# Side-chain swaps in a nanobody against ribosomal protein mL49

The target was the large ribosomal subunit protein mL49 from Tuber.

Target sequence: MLPTTNCYIVQRKIEPLPYFVHRTENNNFPVYQEYKAGGNKLQTRIRRVEGNLQFLRDQIESALRMEKGQVKISSLAGHVIVKGRRRDEIVRFLSDLGF

Starting nanobody, numbered sequentially rather than by an antibody scheme: QVQLVESGGGPVEAGGSLRLSCAASGRTSEPGTWAWFRQAPGKEREFLSVLIVKYDSASIADSVKGRFTMSRDPAKITVYLQMNGLKPEDTAVYYCAAYLRYSPSSGSPRRLFFDWGQGTQVTVSS

Co-folded model of the target and the binder:
């Protein structure tokens, strides 16, 4: 057991979440507002998600108070898709988590 | 000089319940994110839950969903892990962790993070 706790420095990668969202090459959040064909239906896509996509989906539903089914997963692409015009909320959410 | 102090562990019979506590000693402001982990002998540390204070949102790992819940008391700068329906495989040392602030940087985010506390032993017997 170490005699001293170093609360100012993280010396190893600590991943408290069972997923990770990777920023783009330009250091931007990979969050895109999309317009579905055939109407006013909007969705917001989170790309570059590694790990447990279901956990991120459930977390967003809880944190943003969305009804079940309003956040979906594209397992093939590693994306999480949120109903509506939510880009700013999701970018803020990911930023608050330290991504 | 901030410490996370876990408590509330101990022996318990299978099917029983325990409430673990984690207090941030030496702080005047609450951390933004709290987490619980556990580690059984000879195994890697397992993620259990995370609570994001800003969103008042707790999320639980699938392995313990339905049995464990996470909550907080902001007045005491303390979080809790309520564990119900305990099984022998829940035997482990339980640790809490906290993020105090996020400092993302170009290409590689950095977080101010307290180390884990000393842990509290939970032993579930049949």
């Amino acid at each position: 057991m170490l005699p001293t706790t170093n609360c100012y420095i993280v010396q190893r990668k600590i991943e408290p979440l069972p997923y990770f969202v990777h920023r783009t090459e330009n250091n931007n959040f990979p969050v895109y507002q999309e317009y579905k064909a055939g109407g006013n239906k909007l969705q917001t896509r989170i790309r570059r998600v590694e790990g447990n996509l279901q956990f991120l989906r459930d977390q967003i539903e809880s944190a943003l108070r969305m009804e079940k089914g309003q956040v979906k997963i594209s397992s093939l692409a590693g994306h999480v898709i949120v109903k509506g015009r939510r880009r700013d909320e999701i970018v803020r959410f990911l930023s608050d988590l330290g991504f | 000089q901030v410490q996370l102090v876990e408590s509330g562990g101990g022996p318990v019979e299978a099917g029983g319940s325990l409430r673990l506590s984690c207090a941030a000693s030496g702080r005047t402001s609450e951390p933004g994110t709290w987490a619980w982990f556990r580690q059984a002998p000879g195994k890697e540390r397992e993620f259990l839950s995370v609570l994001i204070v800003k969103y008042d949102s707790a999320s639980i790992a699938d392995s313990v969903k339905g049995r464990f819940t996470m909550s907080r008391d902001p007045a005491k700068i303390t979080v809790y892990l309520q564990m119900n329906g305990l099984k022998p495989e829940d035997t482990a040392v339980y640790y809490c962790a906290a993020y105090l602030r996020y400092s993302p940087s170009s290409g590689s985010p950095r977080r101010l993070f307290f180390d884990w506390g000393q842990g509290t032993q939970v032993t579930v017997s049949s």

All structures and binding changes described here came from computational prediction, and none was measured in a laboratory.

## The CDR1 and CDR3 loops

Candidate 1 made two swaps in the binder, A to G at position 35 in CDR1 and Y to D at position 102 in CDR3. A35 had grazed target P16, and Y102 had rested against target G98. For predicted binding, the pair was inconsequential. Neither new residue held a contact, and the binder shifted, taking its F113 off target V10. These contacts appeared dispensable, and the starting design remained the running best.

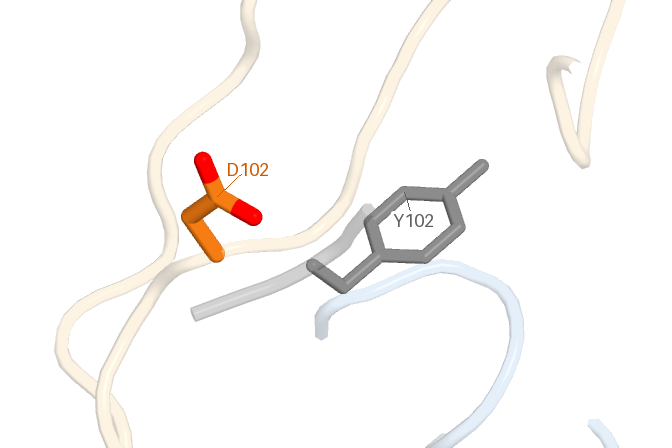
Y to D at position 102, with the old binder overlaid on the new pose, the old side chain gray and the new orange; target residues, blue in other close-ups, are too distant to appear. In every panel, a dashed line is a polar contact in that particular model; the text follows the consensus of the predictions, so the two can differ.

Candidate 2 swapped G to S at position 32 in CDR1, where glycine had made no stable contact. The swap was predicted to be binding-neutral and was not kept. The serine brushed target D96, and in a shifted pose binder D115 formed a salt bridge with target R12 while binder F113 left target V10. These changes apparently added up to little.

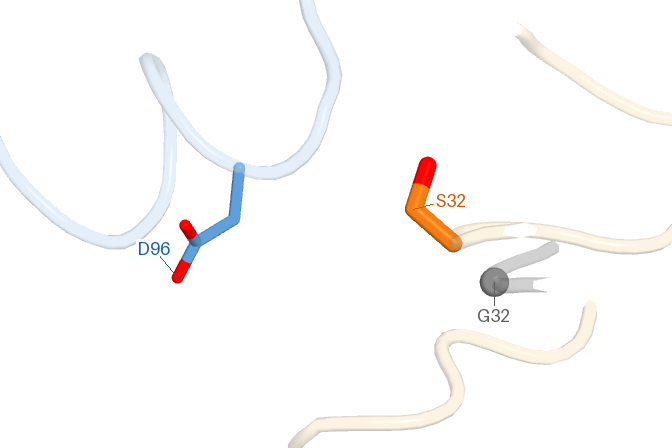
G to S at position 32, with target D96.

Candidate 3 swapped R to S at position 111 in CDR3. The arginine had hydrogen-bonded to the backbone of target L97. The variant's predicted affinity was maintained, and the running best stood. Serine made no lasting contact, so the bond was probably worth little, as is common when water can replace a polar partner.

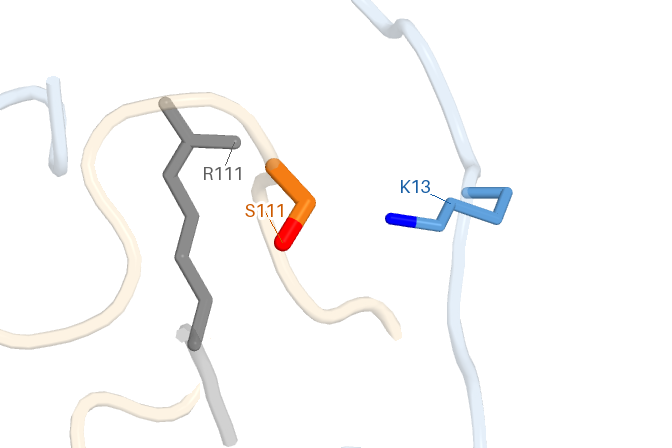
R to S at position 111, with target K13 and the old binder overlaid on the new pose.

## CDR2 at the target's helices, and sites in CDR3

Candidate 4 combined Y to K at position 55 in CDR2 with R to Y at position 101 in CDR3. Y55 had lain against target A63, F93 and D96 and hydrogen-bonded to D96, while R101 had no steady partner. The predicted verdict on binding was strongly unfavorable, and the pair was dropped. The binder could no longer be placed reliably. A charged lysine plausibly suited the nonpolar A63 and F93 poorly, although the two swaps were not separated.

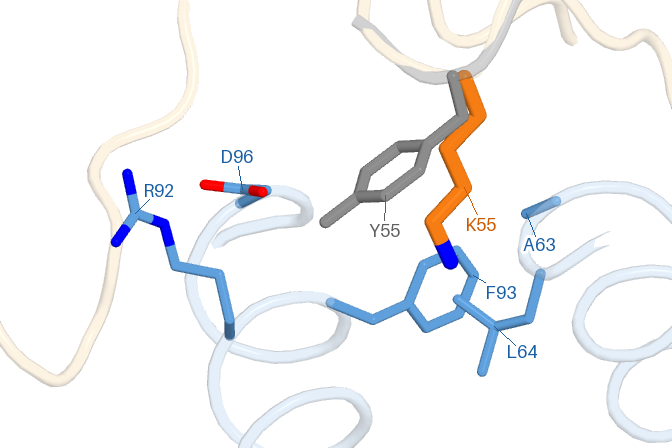
Y to K at position 55, overlaid on the earlier pose, with target A63, F93 and D96.

Candidate 5 paired K to Q at position 54 in CDR2 with P to Y at position 109 in CDR3. K54 had formed a salt bridge with target D96, close to the like-charged target R92, and P109 had held no contact. For modelled binding, the pair was harmful and was discarded. Q54 only skimmed R92 and D96, and Y109 found no partner. The binder moved, separating its framework F47 from target P16 and its W116 from target I14. Losing the salt bridge was a likely cause, though replacing the proline may also have mattered.

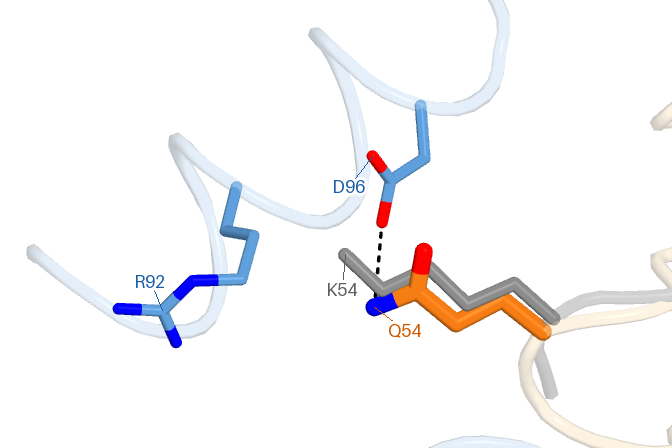
K to Q at position 54, with target R92 and D96.

Candidate 6 swapped Y to V at position 55 and R to I at position 111. The tyrosine had covered target A63, F93 and D96, and the arginine had bonded to the backbone of target L97. The pair was a large predicted loss for binding and was not kept. No dependable pose emerged. Since serine had been tolerated at 111, suspicion fell mainly on valine, probably too short to fill the space of an aromatic ring.

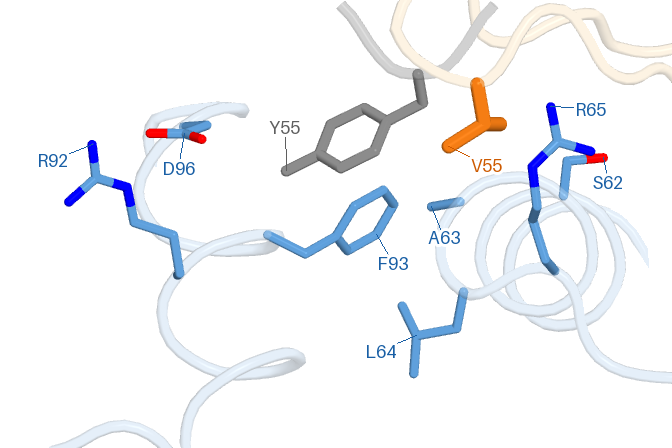
Y to V at position 55, with target residues including A63, F93 and D96.

Candidate 7 combined S to N at position 57 in CDR2 with F to H at position 113 in CDR3. S57 had hydrogen-bonded to target S62 and touched target A63, while F113 had leaned on target V10. The variant's predicted affinity decreased, and it was set aside. N57 kept the hydrogen bond but lost A63, and H113 made no stable contact. In the shifted pose, binder L112 met target P16 and binder I52 left target Q59. The V10 contact had been lost harmlessly before, so asparagine may have fitted poorly, but a cost from the more polar histidine could not be excluded.

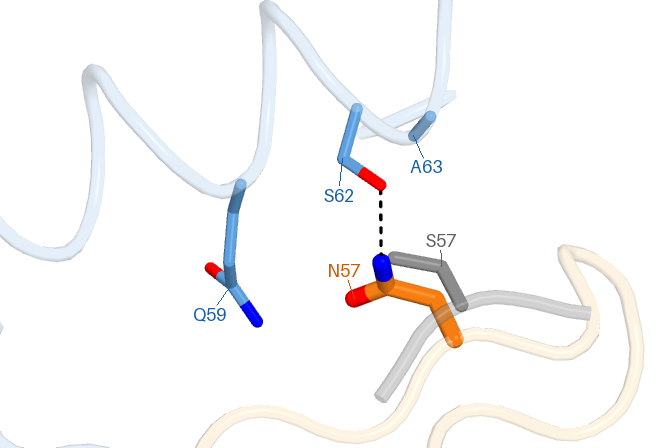
S to N at position 57, with target Q59, S62 and A63.

Candidate 8 swapped P to S at position 104, a CDR3 site without a steady contact. The computed verdict on binding was neutral, leaving the running best unchanged. Serine also found no partner, and a shift brought binder R110 near the like-charged target R23. The loop did not seem to need proline's rigidity here.

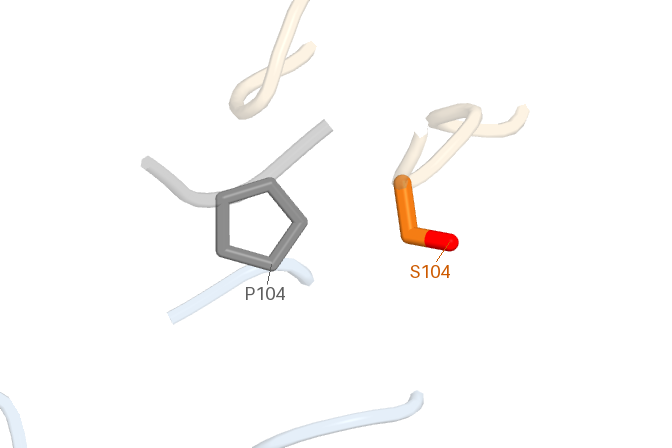
P to S at position 104, with the old binder overlaid on the new pose and no target residue near enough to draw.

Candidate 9 swapped I to L at position 52 in CDR2. Isoleucine had sat against target Q59, F93 and L97. For predicted binding, the swap was beneficial, and this candidate became the running best. Leucine kept F93 and L97 but released Q59. Elsewhere, binder D115 met target Y8 and binder F113 left target V10. Leucine branches farther from the backbone and may have fitted this version of the interface better, though the contacts gave no clear explanation.

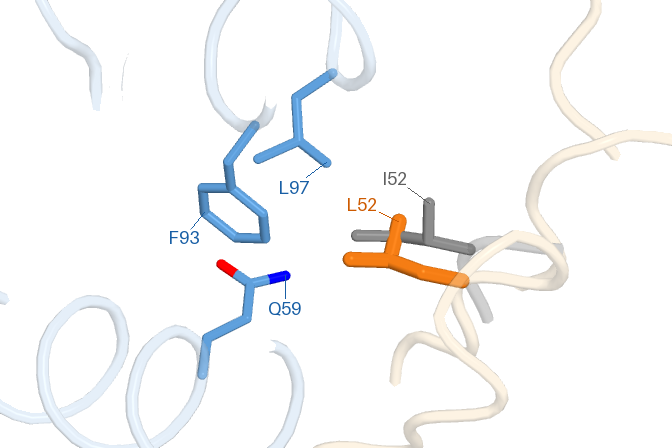
I to L at position 52, with target Q59, F93 and L97.

Candidate 10 combined G to S at position 32 with K to R at position 54. G32 had lacked a partner, and K54 had formed its salt bridge with target D96. The pair was a predicted gain for binding, and both swaps joined L52 in the running best. R54 kept the bridge and also lay against target R92 despite their like charges, while S32 grazed D96. As the pose adjusted, binder T33 hydrogen-bonded to the D96 backbone and binder L52 reached D96. Binder Y55 traded its D96 contacts for a hydrogen bond to the backbone of target F93.

Arginine's flat guanidinium group can pair with a carboxylate while stacking on another arginine, which may explain the gain. S32 alone had been neutral, but in an earlier background, so a joint effect remained possible.

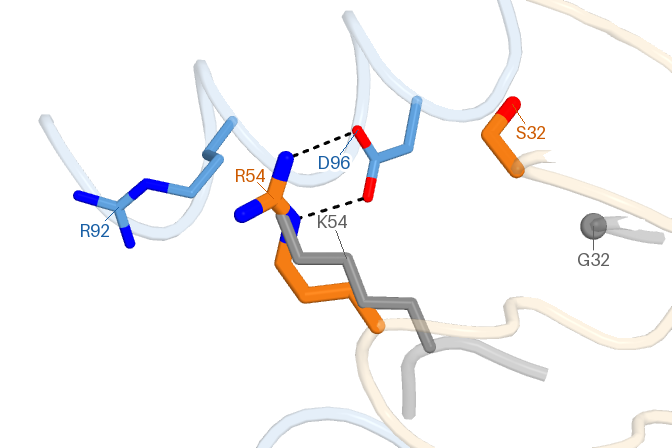
K to R at position 54 and G to S at position 32, with target R92 and D96.

## CDR3 and the residues facing target F93

Candidate 11 swapped F to L at position 114 in CDR3, where the ring had made no lasting target contact. The variant's modelled affinity was maintained, and the swap was not adopted. Leucine likewise held no contact, although a shift brought framework F37 against target E15. The aromatic ring seemed unnecessary here.

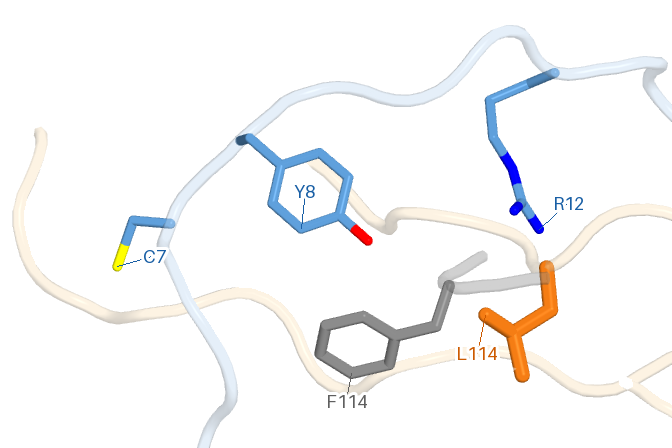
F to L at position 114, with target C7, Y8 and R12.

Candidate 12 paired Y to Q at position 55 with D to T at position 115 in CDR3. Y55 had nestled against target A63, L64 and F93, bonding to the F93 backbone and, through its own backbone, to target R65. D115 had only skimmed target N6, C7, Y8 and R12. The predicted verdict was strongly unfavorable, and the running best stood. The complex could not be modelled with confidence. Glutamine can form hydrogen bonds but lacks a broad nonpolar face, a likelier explanation than the loss of D115's faint contacts.

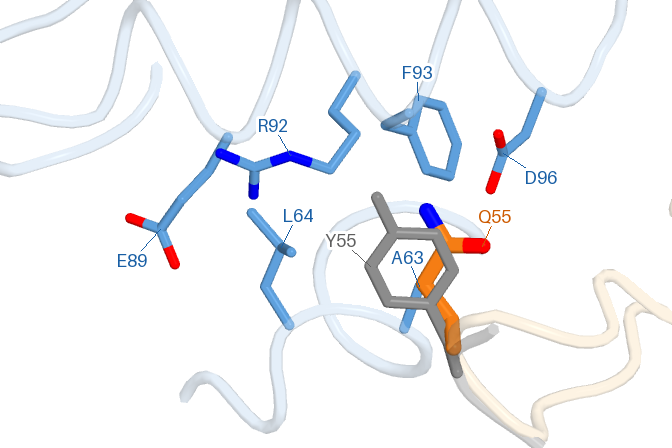
Y to Q at position 55, overlaid on the earlier pose, with target A63, L64 and F93.

Candidate 13 swapped P to Q at position 109, where proline had no regular target partner. The swap was binding-neutral in the prediction and was left behind. The pose moved, but glutamine gained no stable contact, suggesting that this site contributed little.

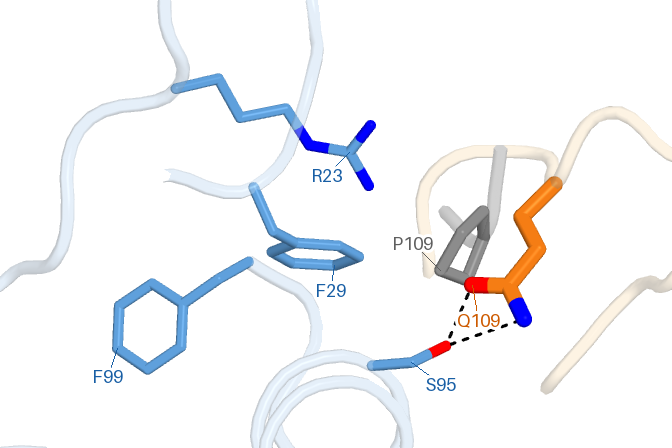
P to Q at position 109, with target R23, F29, S95 and F99.

Candidate 14 swapped L to A at position 52 and Y to M at position 55. L52 had pressed against target F93, D96 and L97, and Y55 against target A63, L64 and F93. For predicted binding, the pair was very harmful and was discarded. No trustworthy pose was found. Together the swaps probably removed too much of the surface covering F93, though their shares of the loss were unknown.

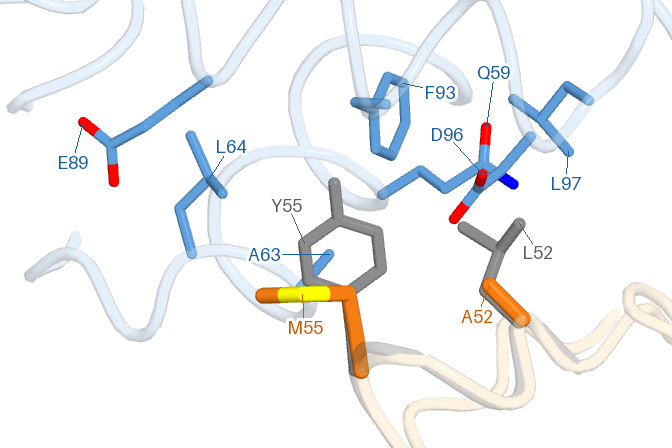
Y to M at position 55 and L to A at position 52, overlaid on the earlier pose, with target A63, F93, D96 and L97.

Candidate 15 combined Y to L at position 55 with F to Y at position 113. Y55 had occupied the patch formed by target A63, L64 and F93, and F113 by now rested on target P16. The pair was a large computed loss for binding and was not kept. L55 barely reached A63 and F93, while Y113 met target I14. Framework F37 slid from target P16 to I14, and binder S57 lost its hydrogen bond to target S62. Hydrophobicity alone seemed insufficient at 55, although the second swap again prevented a clean attribution.

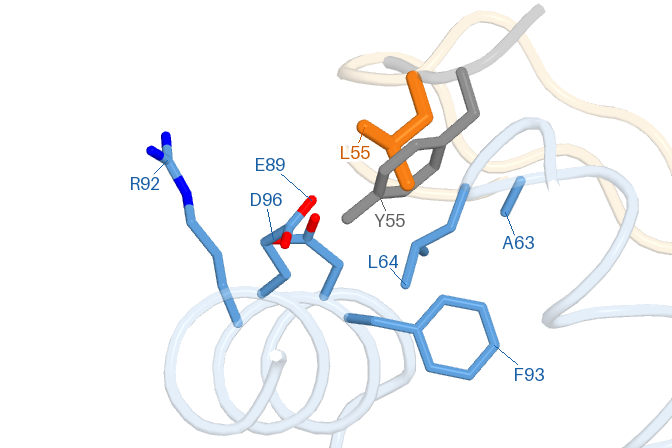
Y to L at position 55, with target residues including A63, L64 and F93.

## The loops near target V10, I14 and D96

Candidate 16 paired T to S at position 33 in CDR1 with L to P at position 112 in CDR3. T33 had hydrogen-bonded to the backbone of target D96, and L112 had touched target V10. The variant's predicted affinity increased, and both swaps entered the running best. S33 preserved the bond, P112 held no contact, and binder S32 settled against D96 as the pose shifted. Removing threonine's methyl group may have let CDR1 sit closer, or proline may have restrained CDR3 usefully. Neither swap was tested alone.

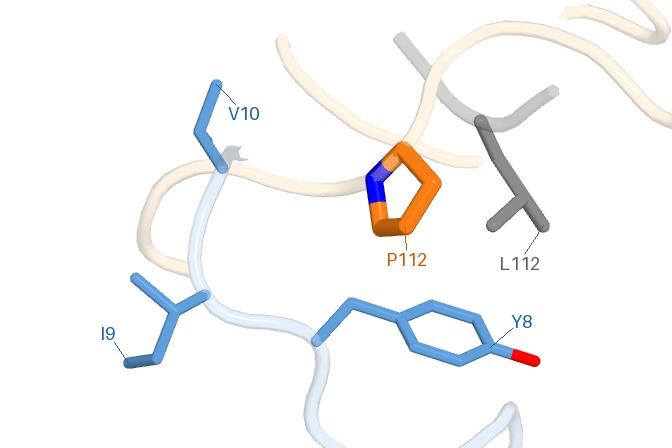
L to P at position 112, with target Y8, I9 and V10.

Candidate 17 swapped P to G at position 104 and F to V at position 114. In the running best, P104 had brushed target R23 and N27, and F114 had lain against target I14. The modelled verdict on binding was neutral, and neither swap was carried forward. Both new residues lacked steady contacts, supporting the inference that these CDR3 sites were tolerant.

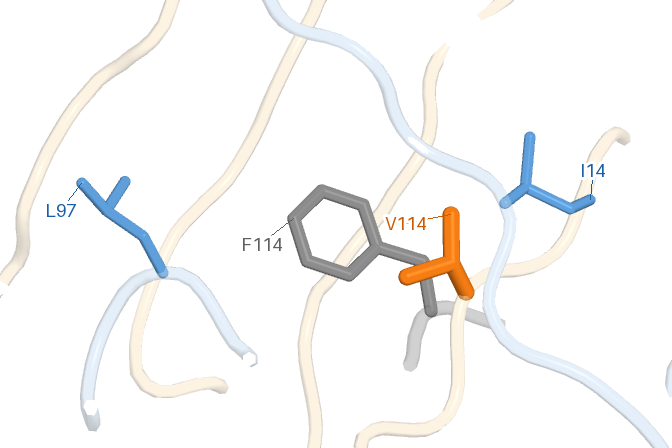
F to V at position 114, with target I14 and L97.

Candidate 18 swapped L to I at position 52, restoring the starting residue. Leucine had contacted target F93, D96 and L97. For predicted binding, the swap was inconsequential, and L52 stayed. Isoleucine reached the same residues, although the pose moved and binder Y55 lost its bond to the F93 backbone. Leucine's earlier advantage therefore seemed to depend on its surroundings.

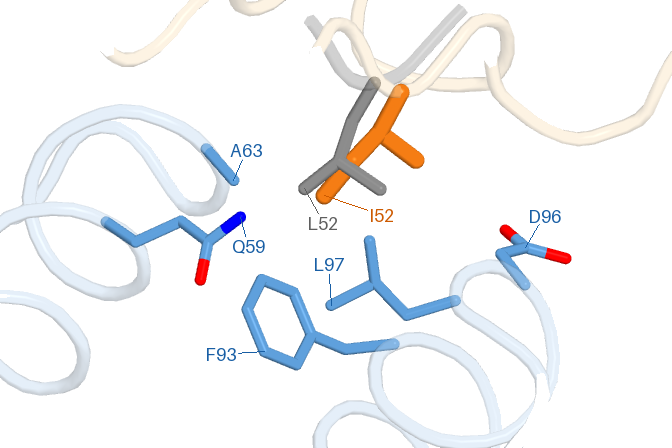
L to I at position 52, with target F93, D96 and L97.

## The whole interface

The overall best was candidate 16, which had a confidently modelled interface and was predicted to bind far better than the start. It carried G to S at position 32, T to S at position 33, I to L at position 52, K to R at position 54 and L to P at position 112.

Final sequence: QVQLVESGGGPVEAGGSLRLSCAASGRTSEPSSWAWFRQAPGKEREFLSVLLVRYDSASIADSVKGRFTMSRDPAKITVYLQMNGLKPEDTAVYYCAAYLRYSPSSGSPRRPFFDWGQGTQVTVSS

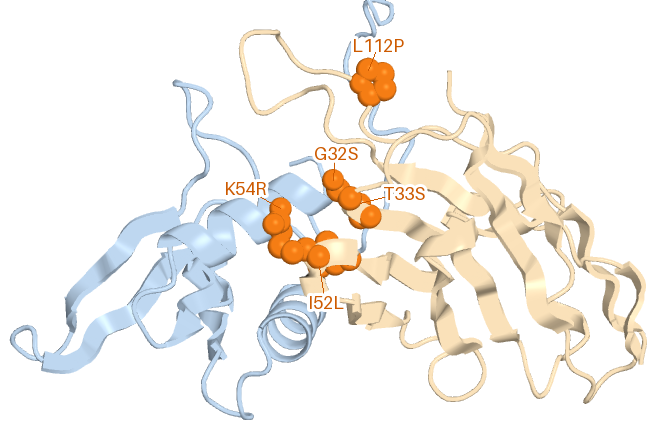
The final complex, with the target pale blue, the binder pale orange and the side chains that differ from the start as orange spheres.

The predictions favored a binder whose CDR2 covered the nonpolar helical surface at target A63, F93 and L97. That meant tyrosine at position 55 and a bulky aliphatic residue at 52, either leucine or, in the final setting, isoleucine. Serine at 57 added a hydrogen bond to target S62. Binder F47, V50 and S59 lay against target F55, but were never varied.

Around target D96, the predictions favored a positive residue at binder position 54, arginine in the best design, with small polar serines at 32 and 33. In that design, binder R101 also formed a salt bridge with D96, and binder Y99 lay across target D96, L97 and G98. Binder F113, F114 and W116 gathered on target I14, although position 114 tolerated change, as did 102, 104, 109 and 111 in at least one candidate each.

The changes to avoid, on these predictions, were removing the charge at 54, altering 57 and 113 together, and above all replacing Y55. Each was tested only as part of a double swap, but every candidate without that tyrosine was predicted to bind far worse.